The surface this antibody Fv covered on its target, an mRNA interferase, was a mix of strands and loops with a little helix. It offered small nonpolar side chains and threonines to pack against, with charged residues scattered among them.

The target sequence was: MRRGDLYLVNFEPSTPGEPARTRPAVILTNNIANETLPHLVVAPVTSNVSREYPFDVPLPAGSCGLTESSRVQLNYIRGLNRSRIGRYLGSLTTAQISELDGKLRVHLGLS

The starting Fv was: VH: QVQLVQSGAEVKKPGASVKVSCKASGYTFTDYTMHWVRQAPGQGLEWMGYISPKSGKTKYNEKFKGKATMTSDTSASTAYMELSSLRSDDTAVYYCARSDPDTEEMDYWGQGTTVTVSS VL: DIVMTQSPSTLSASVGDRVTITCKASQSINWLLAWYQQKPGKAPKLLISDAKNLQSGVPSRFSGSGSGTEFTLTISSLQPDDFATYFCQQSHSVPVTFGQGTKLEIK

Co-folded model of the target and the binder:
Amino acid sequence: MRRGDLYLVNFEPSTPGEPARTRPAVILTNNIANETLPHLVVAPVTSNVSREYPFDVPLPAGSCGLTESSRVQLNYIRGLNRSRIGRYLGSLTTAQISELDGKLRVHLGLS
Amino acid sequence: QVQLVQSGAEVKKPGASVKVSCKASGYTFTDYTMHWVRQAPGQGLEWMGYISPKSGKTKYNEKFKGKATMTSDTSASTAYMELSSLRSDDTAVYYCARSDPDTEEMDYWGQGTTVTVSS
Amino acid sequence: DIVMTQSPSTLSASVGDRVTITCKASQSINWLLAWYQQKPGKAPKLLISDAKNLQSGVPSRFSGSGSGTEFTLTISSLQPDDFATYFCQQSHSVPVTFGQGTKLEIK
Repeated sequence: MRRGDLYLVNFEPSTPGEPARTRPAVILTNNIANETLPHLVVAPVTSNVSREYPFDVPLPAGSCGLTESSRVQLNYIRGLNRSRIGRYLGSLTTAQISELDGKLRVHLGLS
Repeated sequence: QVQLVQSGAEVKKPGASVKVSCKASGYTFTDYTMHWVRQAPGQGLEWMGYISPKSGKTKYNEKFKGKATMTSDTSASTAYMELSSLRSDDTAVYYCARSDPDTEEMDYWGQGTTVTVSS
Repeated sequence: DIVMTQSPSTLSASVGDRVTITCKASQSINWLLAWYQQKPGKAPKLLISDAKNLQSGVPSRFSGSGSGTEFTLTISSLQPDDFATYFCQQSHSVPVTFGQGTKLEIK
């Protein structure tokens, strides 16, 4: 598992207003942590374009193994155990990772 | 309420083709993928593939490539599956089933369409 | 292709019994398994997704467990309405594949 990879991720159990069920997600934790720690931080991916948020990162249809045009939802980043990580779907491009990084810095209040 | 209504039973001769329809209601048609699953008499379920009405993309089980063609008409909220070059072993009930493209669950199914191929 | 093998093929039980149906995958499918109920002449009905998540409107006597290659569907107290054929299905890899089915007969 590497930063910027997409996997199917199990988000259950969840509370209302949080990502639920199994859905695509992007690995956000650095690669040293991904190799050594039991927990990861992910951002869910959704094909529901009717609910756009300021820090979504767009993913075109067919990219990263996705059937539909989708968005990475940075407002729903979550720490979870690696046992919740399932099938590999694909990886973000360098340009998509650059956009992700820029939006994460702003969203999290980092310089 | 979500509902998938399929076209009626068909009786065909070998070599003919058939087009089965699946009309959706009670939800936004383009928000879900549509899967097709067949069940031969006294047999289990066999996945044939899906179509995304939003993107038009299809995915076929290799077994049915060249046999099945999946299309959709978003203005009619209807998915179609055409079977070509019918053989007697194509006799089955054909189901449509919708699936959330994010979670890949086939949560609602049509009533099934019986296709009988006999000489 | 991932082969899904159910056991038993047929199960006879009485109302009130606890019954268990097993599904084995030919390779790991993580938790990506669904259970369906099919009554004669009807379409399949989704009962459980992701091995253990009960669908809305499904009675709590149904439960699922397992991960990797072995999965179970349990009915804690069998009711007359539970007479049906049950299928497992993996969605880990294309093609999506189903188990051969388990016919549950009520004595």

Residues are numbered sequentially along each chain, not by an antibody scheme. All structures were modelled, and every verdict on whether a replacement strengthened, weakened or maintained binding came from computation rather than measurement. Each step was made on the best design up to that point, called the baseline, and compared with it.

In step 1, light-chain His92Asn came out about level with the baseline and was not kept. This CDR-L3 histidine had rested against target Arg87 and hydrogen-bonded to it through its own backbone, whereas asparagine only grazed the arginine. Heavy-chain Asp102 also lost its bond to the backbone of target Ser47. The contacts did not explain why these losses cost so little.

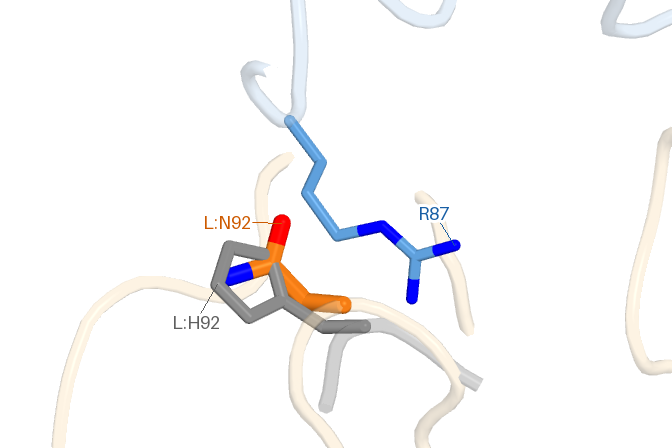
Light-chain His92Asn is shown beside target Arg87, with the old side chain in gray, the new one in orange and the target residue in blue. In every panel, a dashed line is a polar contact in that particular model; the description keeps to bonds found in a majority of the models.

Step 2, heavy-chain Lys57Ile, was superior by the score and became the baseline. The CDR-H2 lysine had leaned on target Thr67, and isoleucine kept that contact while also reaching Ala61. A branched hydrocarbon probably suited the methyl groups of these loop residues better than a flexible, charged chain did. Elsewhere, the backbone of light-chain Ser91 gained a hydrogen bond to target Arg87, and heavy-chain Asp102 lost its hydrogen bonding to target Ser47.

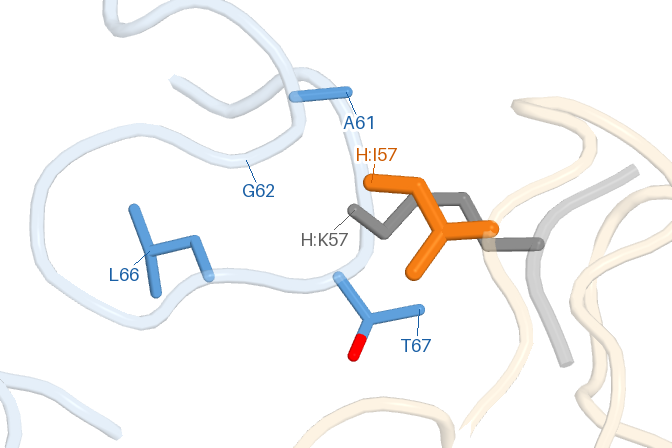
Heavy-chain Lys57Ile is shown with target Ala61, Gly62, Leu66 and Thr67.

Heavy-chain Thr30Tyr, in step 3, left the score essentially unchanged, so the baseline stood. The CDR-H1 threonine had only brushed target Glu68, and tyrosine found no lasting partner. The position seemed too peripheral for a large ring to be useful.

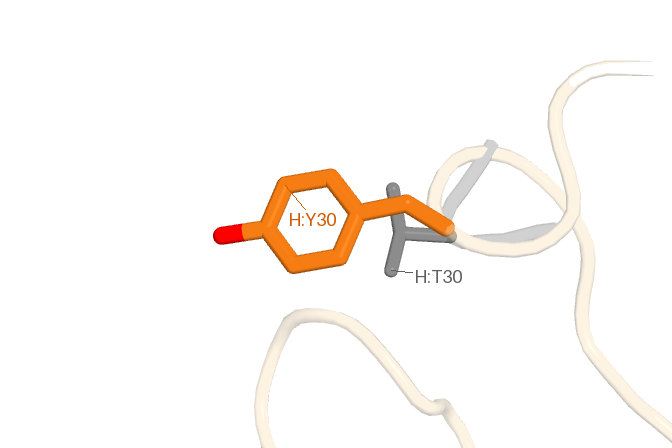
The heavy-chain Thr30Tyr replacement is shown with no target residue near enough to draw.

With light-chain Ser91Tyr, step 4 gave a design superior to the baseline, and it was carried forward. Both residues bonded to target Arg87 through the CDR-L3 backbone, so the ring added no direct target contact. Heavy-chain Lys54 settled against target Glu68, while light-chain His92 lost its backbone bond to Arg87. Tyrosine may have filled space within the Fv and steadied its loops, but the contacts alone did not establish a cause.

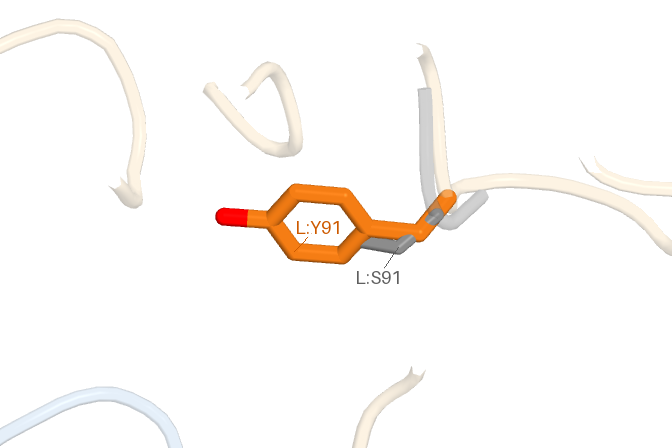
The light-chain Ser91Tyr replacement is shown with no target residue in drawing range.

Step 5 introduced light-chain Ser93Asp, which roughly tied with the baseline and was set aside. Serine and aspartate alike made only glancing contact with target Arg87 from CDR-L3. An acid near an arginine can look attractive, but a salt bridge needs suitable distance and orientation, and none appeared here.

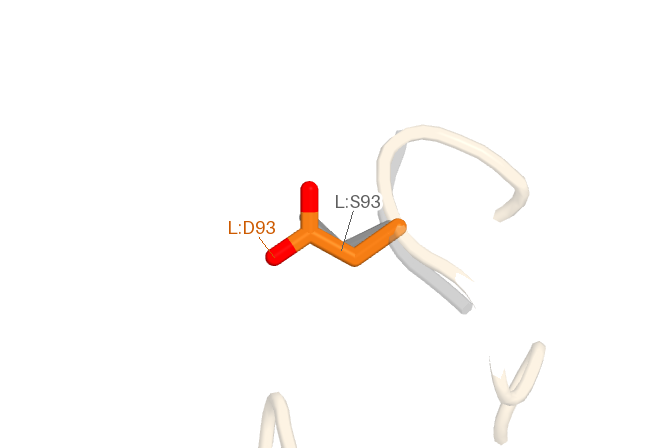
Light-chain Ser93Asp appears alone, as no target residue was close enough to include.

Light-chain Trp31Ile, step 6, was far inferior by the score and was dropped. The CDR-L1 tryptophan had spanned two segments of the target, lying against Val9 and Asn10 in one and Arg84, Ile85 and Gly86 in the other, while hydrogen-bonding to Thr22. Isoleucine retained only the Asn10 contact. New contacts from light-chain Asn30, Leu32 and His92 did not make up the difference. Hydrophobicity alone was apparently no substitute for a broad, flat indole with its own hydrogen-bond donor.

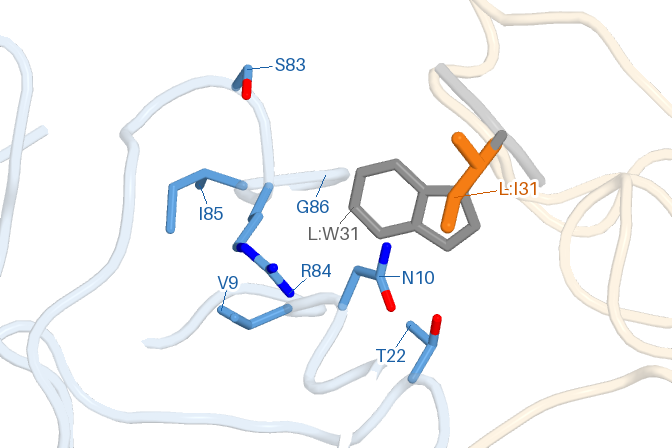
Light-chain Trp31Ile is shown among target Val9, Asn10, Thr22 and Ser83 through Gly86.

At step 7, heavy-chain Glu104Gly proved inferior, and the glutamate stayed. It had formed a salt bridge from CDR-H3 to target Arg87, whereas glycine made no persistent contact. The arginine exchanged its bond to the light-chain Tyr91 backbone for one to the light-chain His92 backbone, and also lay against that histidine. These contacts presumably could not replace a partner of opposite charge.

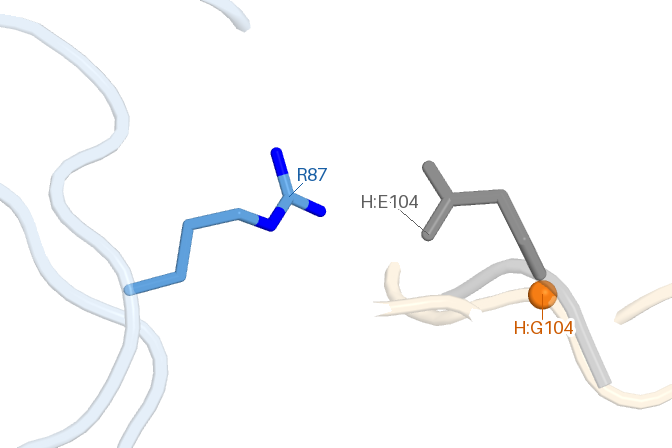
Heavy-chain Glu104Gly is shown next to target Arg87.

Step 8 was heavy-chain Pro101Gly, which scored on a par with the baseline and was not adopted. The CDR-H3 proline had sat against target Glu68. Glycine scarcely reached that residue, and heavy-chain Lys54 lost its contact with it too. This suggested that packing around Glu68 contributed little, and that the loop could manage without proline's rigidity.

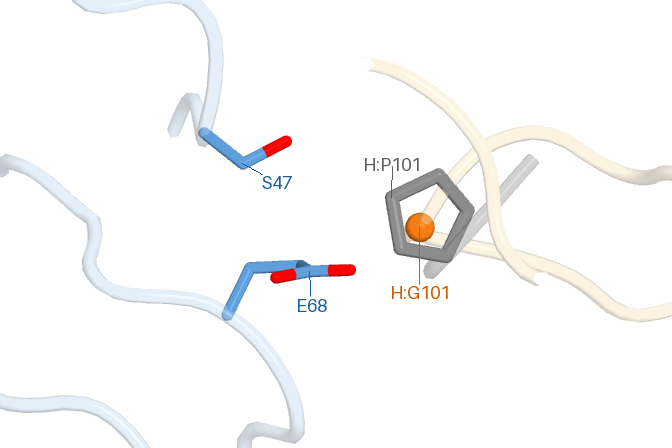
Heavy-chain Pro101Gly is shown with target Ser47 and Glu68.

In step 9, light-chain Trp31Asn was far inferior to the baseline, which kept its tryptophan. Asparagine hydrogen-bonded to target Asn10 and Thr22 and still lay against Asn10, but it gave up Val9 and the stretch from Arg84 to Gly86. Light-chain Asp50 also lost its bond to Thr22. Polar gains elsewhere, including a salt bridge from heavy-chain Glu105 to target Arg21, did not rescue the design. Lost surface coverage was the likeliest cause.

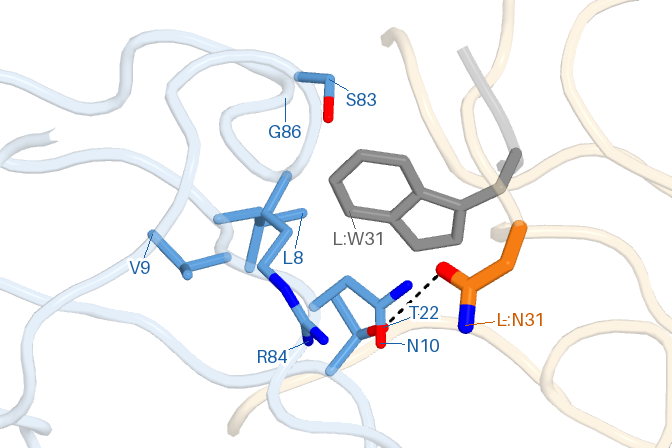
Light-chain Trp31Asn is shown amid target Leu8, Val9, Asn10, Thr22, Ser83, Arg84 and Gly86.

The charge reversal light-chain Asp50Lys, step 10, was inferior by the score and was discarded. The CDR-L2 aspartate had hydrogen-bonded to target Thr22, while lysine merely lay alongside it. Light-chain Trp31 likewise traded its Thr22 bond for packing, and light-chain Leu32 came away from target Leu8, although CDR-L1 gained bonds to the target backbone at Ser83 and Gly86. The long side chain probably disturbed the arrangement around Thr22, and its positive charge may have been unwelcome near target Arg21.

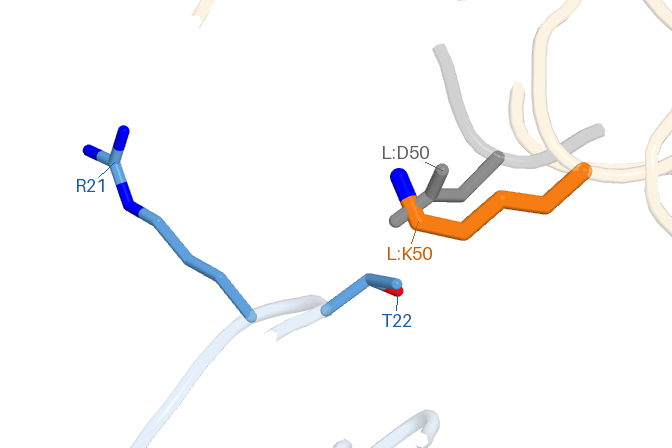
Light-chain Asp50Lys is shown beside target Arg21 and Thr22.

Step 11, light-chain Trp31Gln, produced a far inferior design and left the baseline in place. Glutamine preserved the hydrogen bond to target Thr22 and the contact with Asn10, but not those with Val9, Arg84, Ile85 or Gly86. Light-chain Asn30, Leu32 and His92 picked up contacts without closing the gap. An aliphatic residue and two amides had now fallen well short, which pointed to the indole's size and shape as the important features.

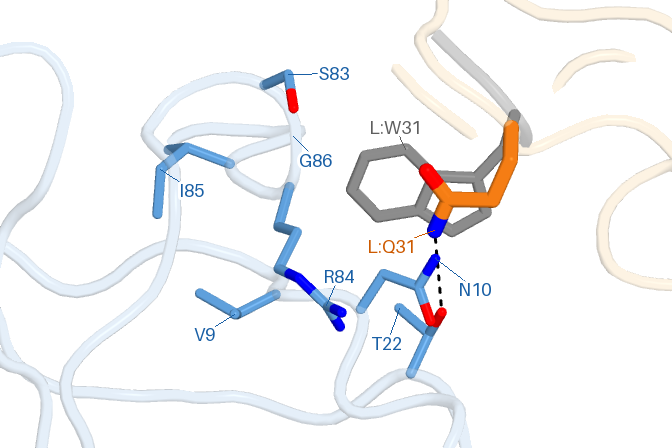
Light-chain Trp31Gln is shown with target Val9, Asn10, Thr22 and Ser83 through Gly86.

Light-chain Asp50Glu was inferior in step 12, so aspartate remained. Glutamate kept both the charge and the hydrogen bond to target Thr22, and even added packing against it, so the contacts did not account for the decline. Taken with the lysine result, it suggested that this spot preferred a short side chain and that negative charge alone was insufficient.

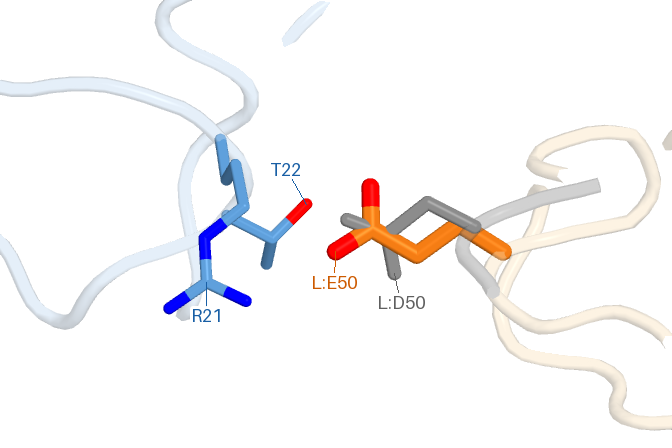
Light-chain Asp50Glu is shown beside target Arg21 and Thr22.

For step 13, heavy-chain Ile57Ser was far inferior by the score, and isoleucine was retained. Serine lost target Ala61 and only skimmed Thr67. The order at this position was therefore isoleucine, then lysine, with serine also well below isoleucine. That fitted a need for nonpolar bulk, which lysine's methylene groups could partly supply and serine could hardly offer.

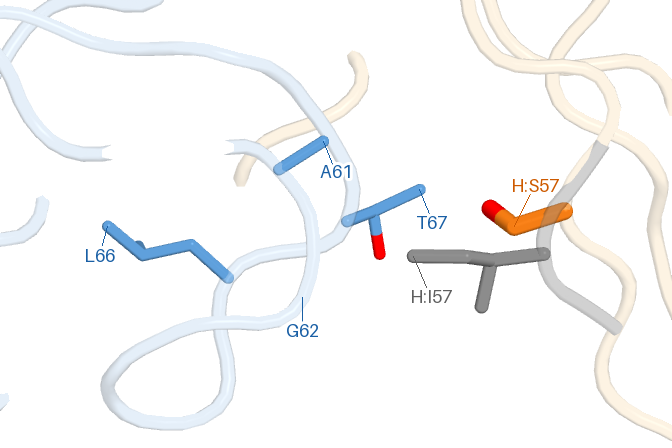
Heavy-chain Ile57Ser is shown with target Ala61, Gly62, Leu66 and Thr67.

Heavy-chain Thr103Gly, at step 14, was greatly inferior to the baseline and was not kept. The CDR-H3 threonine, which had touched target Arg21 in the starting design, by now rested on the strand residue Leu8. Glycine held no stable contact, and a regained bond from the light-chain His92 backbone to target Arg87 did not compensate. The size of the drop may have reflected both lost packing and a looser loop, since glycine allows many more conformations than a beta-branched residue.

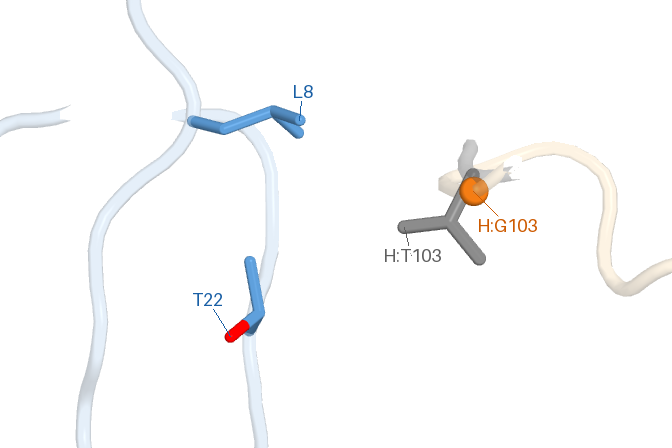
Heavy-chain Thr103Gly is shown near target Leu8 and Thr22.

Step 15 repeated light-chain His92Asn, which this time was superior by the score and joined the baseline. Histidine and asparagine both made only marginal contact with target Arg87, so no new interaction explained the gain. The background had changed since step 1, however, and now carried heavy-chain Ile57 and light-chain Tyr91. The histidine had already lost its hold on Arg87, so replacing it may have sacrificed less than before.

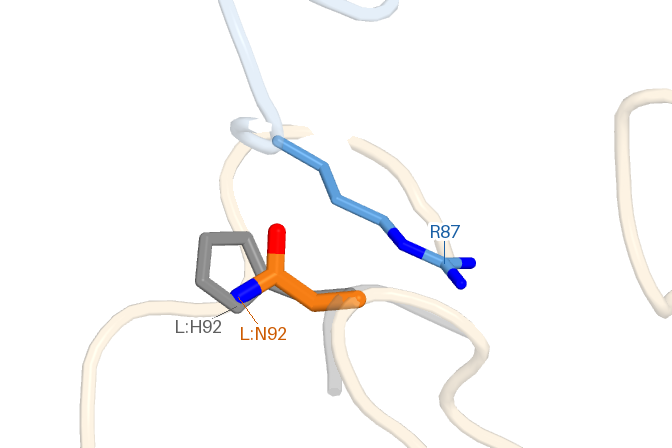
Light-chain His92Asn is shown next to target Arg87.

In step 16, heavy-chain Ser55Arg turned out far inferior and was rejected. The CDR-H2 serine had hydrogen-bonded to the backbone of target Thr67, whereas arginine bonded to Ser69 instead. Heavy-chain Tyr50 also lost its bond to Thr67, and heavy-chain Lys54 its contact with target Glu68. A small hydroxyl residue probably let the two loops sit close together in a way that bulky arginine did not.

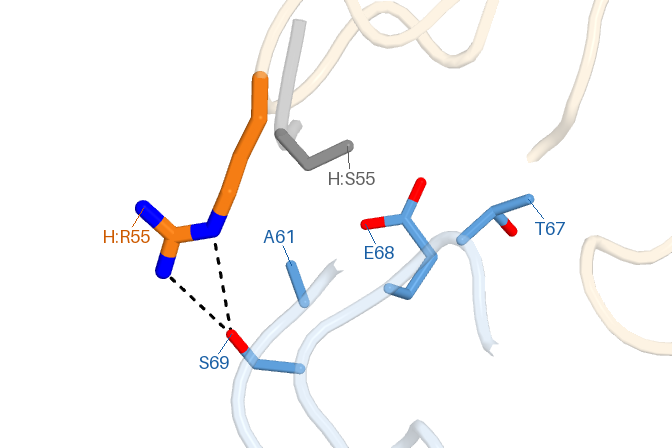
Heavy-chain Ser55Arg is shown with target Ala61, Thr67, Glu68 and Ser69.

Heavy-chain Tyr50Phe, step 17, was comparable to the baseline, which stayed as it was. Removing the hydroxyl from this CDR-H2 residue removed its hydrogen bond to target Thr67, but the ring still lay against that threonine. The hydroxyl therefore seemed dispensable. Heavy-chain Thr103 also lost its contact with target Leu8 at no evident cost, hinting that the penalty in step 14 involved more than that contact.

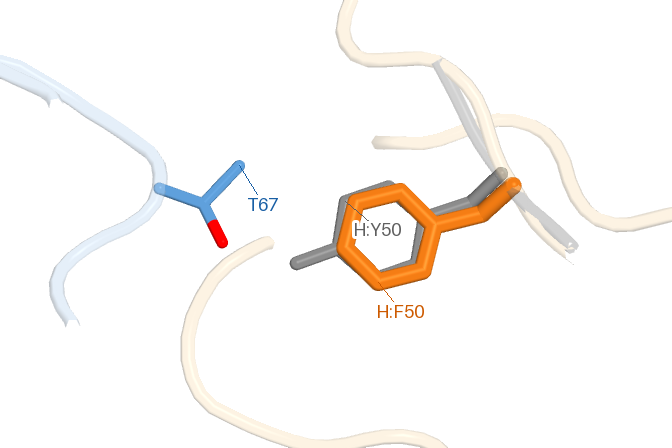
Heavy-chain Tyr50Phe is shown against target Thr67.

The best design overall was the one from step 15, combining heavy-chain Lys57Ile with light-chain Ser91Tyr/His92Asn. It was far superior to the starting Fv by the score, and its interface was predicted with confidence.

Its sequence was: VH: QVQLVQSGAEVKKPGASVKVSCKASGYTFTDYTMHWVRQAPGQGLEWMGYISPKSGITKYNEKFKGKATMTSDTSASTAYMELSSLRSDDTAVYYCARSDPDTEEMDYWGQGTTVTVSS VL: DIVMTQSPSTLSASVGDRVTITCKASQSINWLLAWYQQKPGKAPKLLISDAKNLQSGVPSRFSGSGSGTEFTLTISSLQPDDFATYFCQQYNSVPVTFGQGTKLEIK

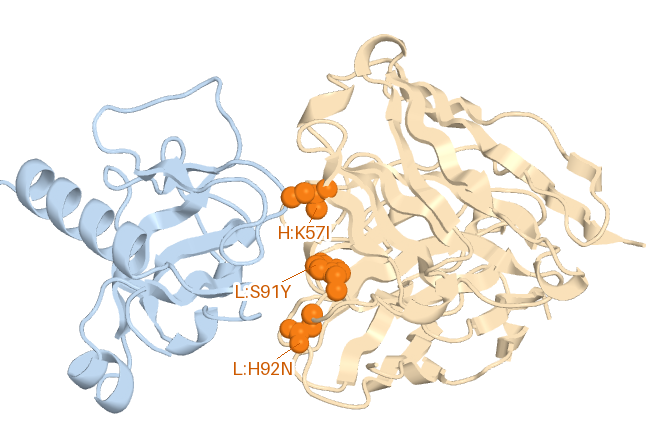
The whole final complex is shown with the target in pale blue, the binder in pale orange and the side chains that differ from the start as orange spheres.

For this target, the predictions favored a tryptophan at light-chain 31, covering target Val9, Asn10 and Arg84 to Gly86, with a short aspartate at light-chain 50 bonding to target Thr22. In heavy-chain CDR-H2 they favored a branched hydrophobe at 57 against target Ala61 and Thr67, and a small serine at 55 for the Thr67 backbone, while either tyrosine or phenylalanine served at 50. In heavy-chain CDR-H3 they preferred threonine at 103 near target Leu8 and an acid at 104 opposite target Arg87. Light-chain Tyr91 and Asn92 helped for less clear reasons, the latter only in the later background.

The replacements tried at heavy-chain 30 and 101 and light-chain 93 made little difference. Predicted binding suffered from smaller residues at light-chain 31, longer ones at light-chain 50, serine at heavy-chain 57, arginine at heavy-chain 55, and glycine at heavy-chain 103 or 104, which made those the changes to avoid.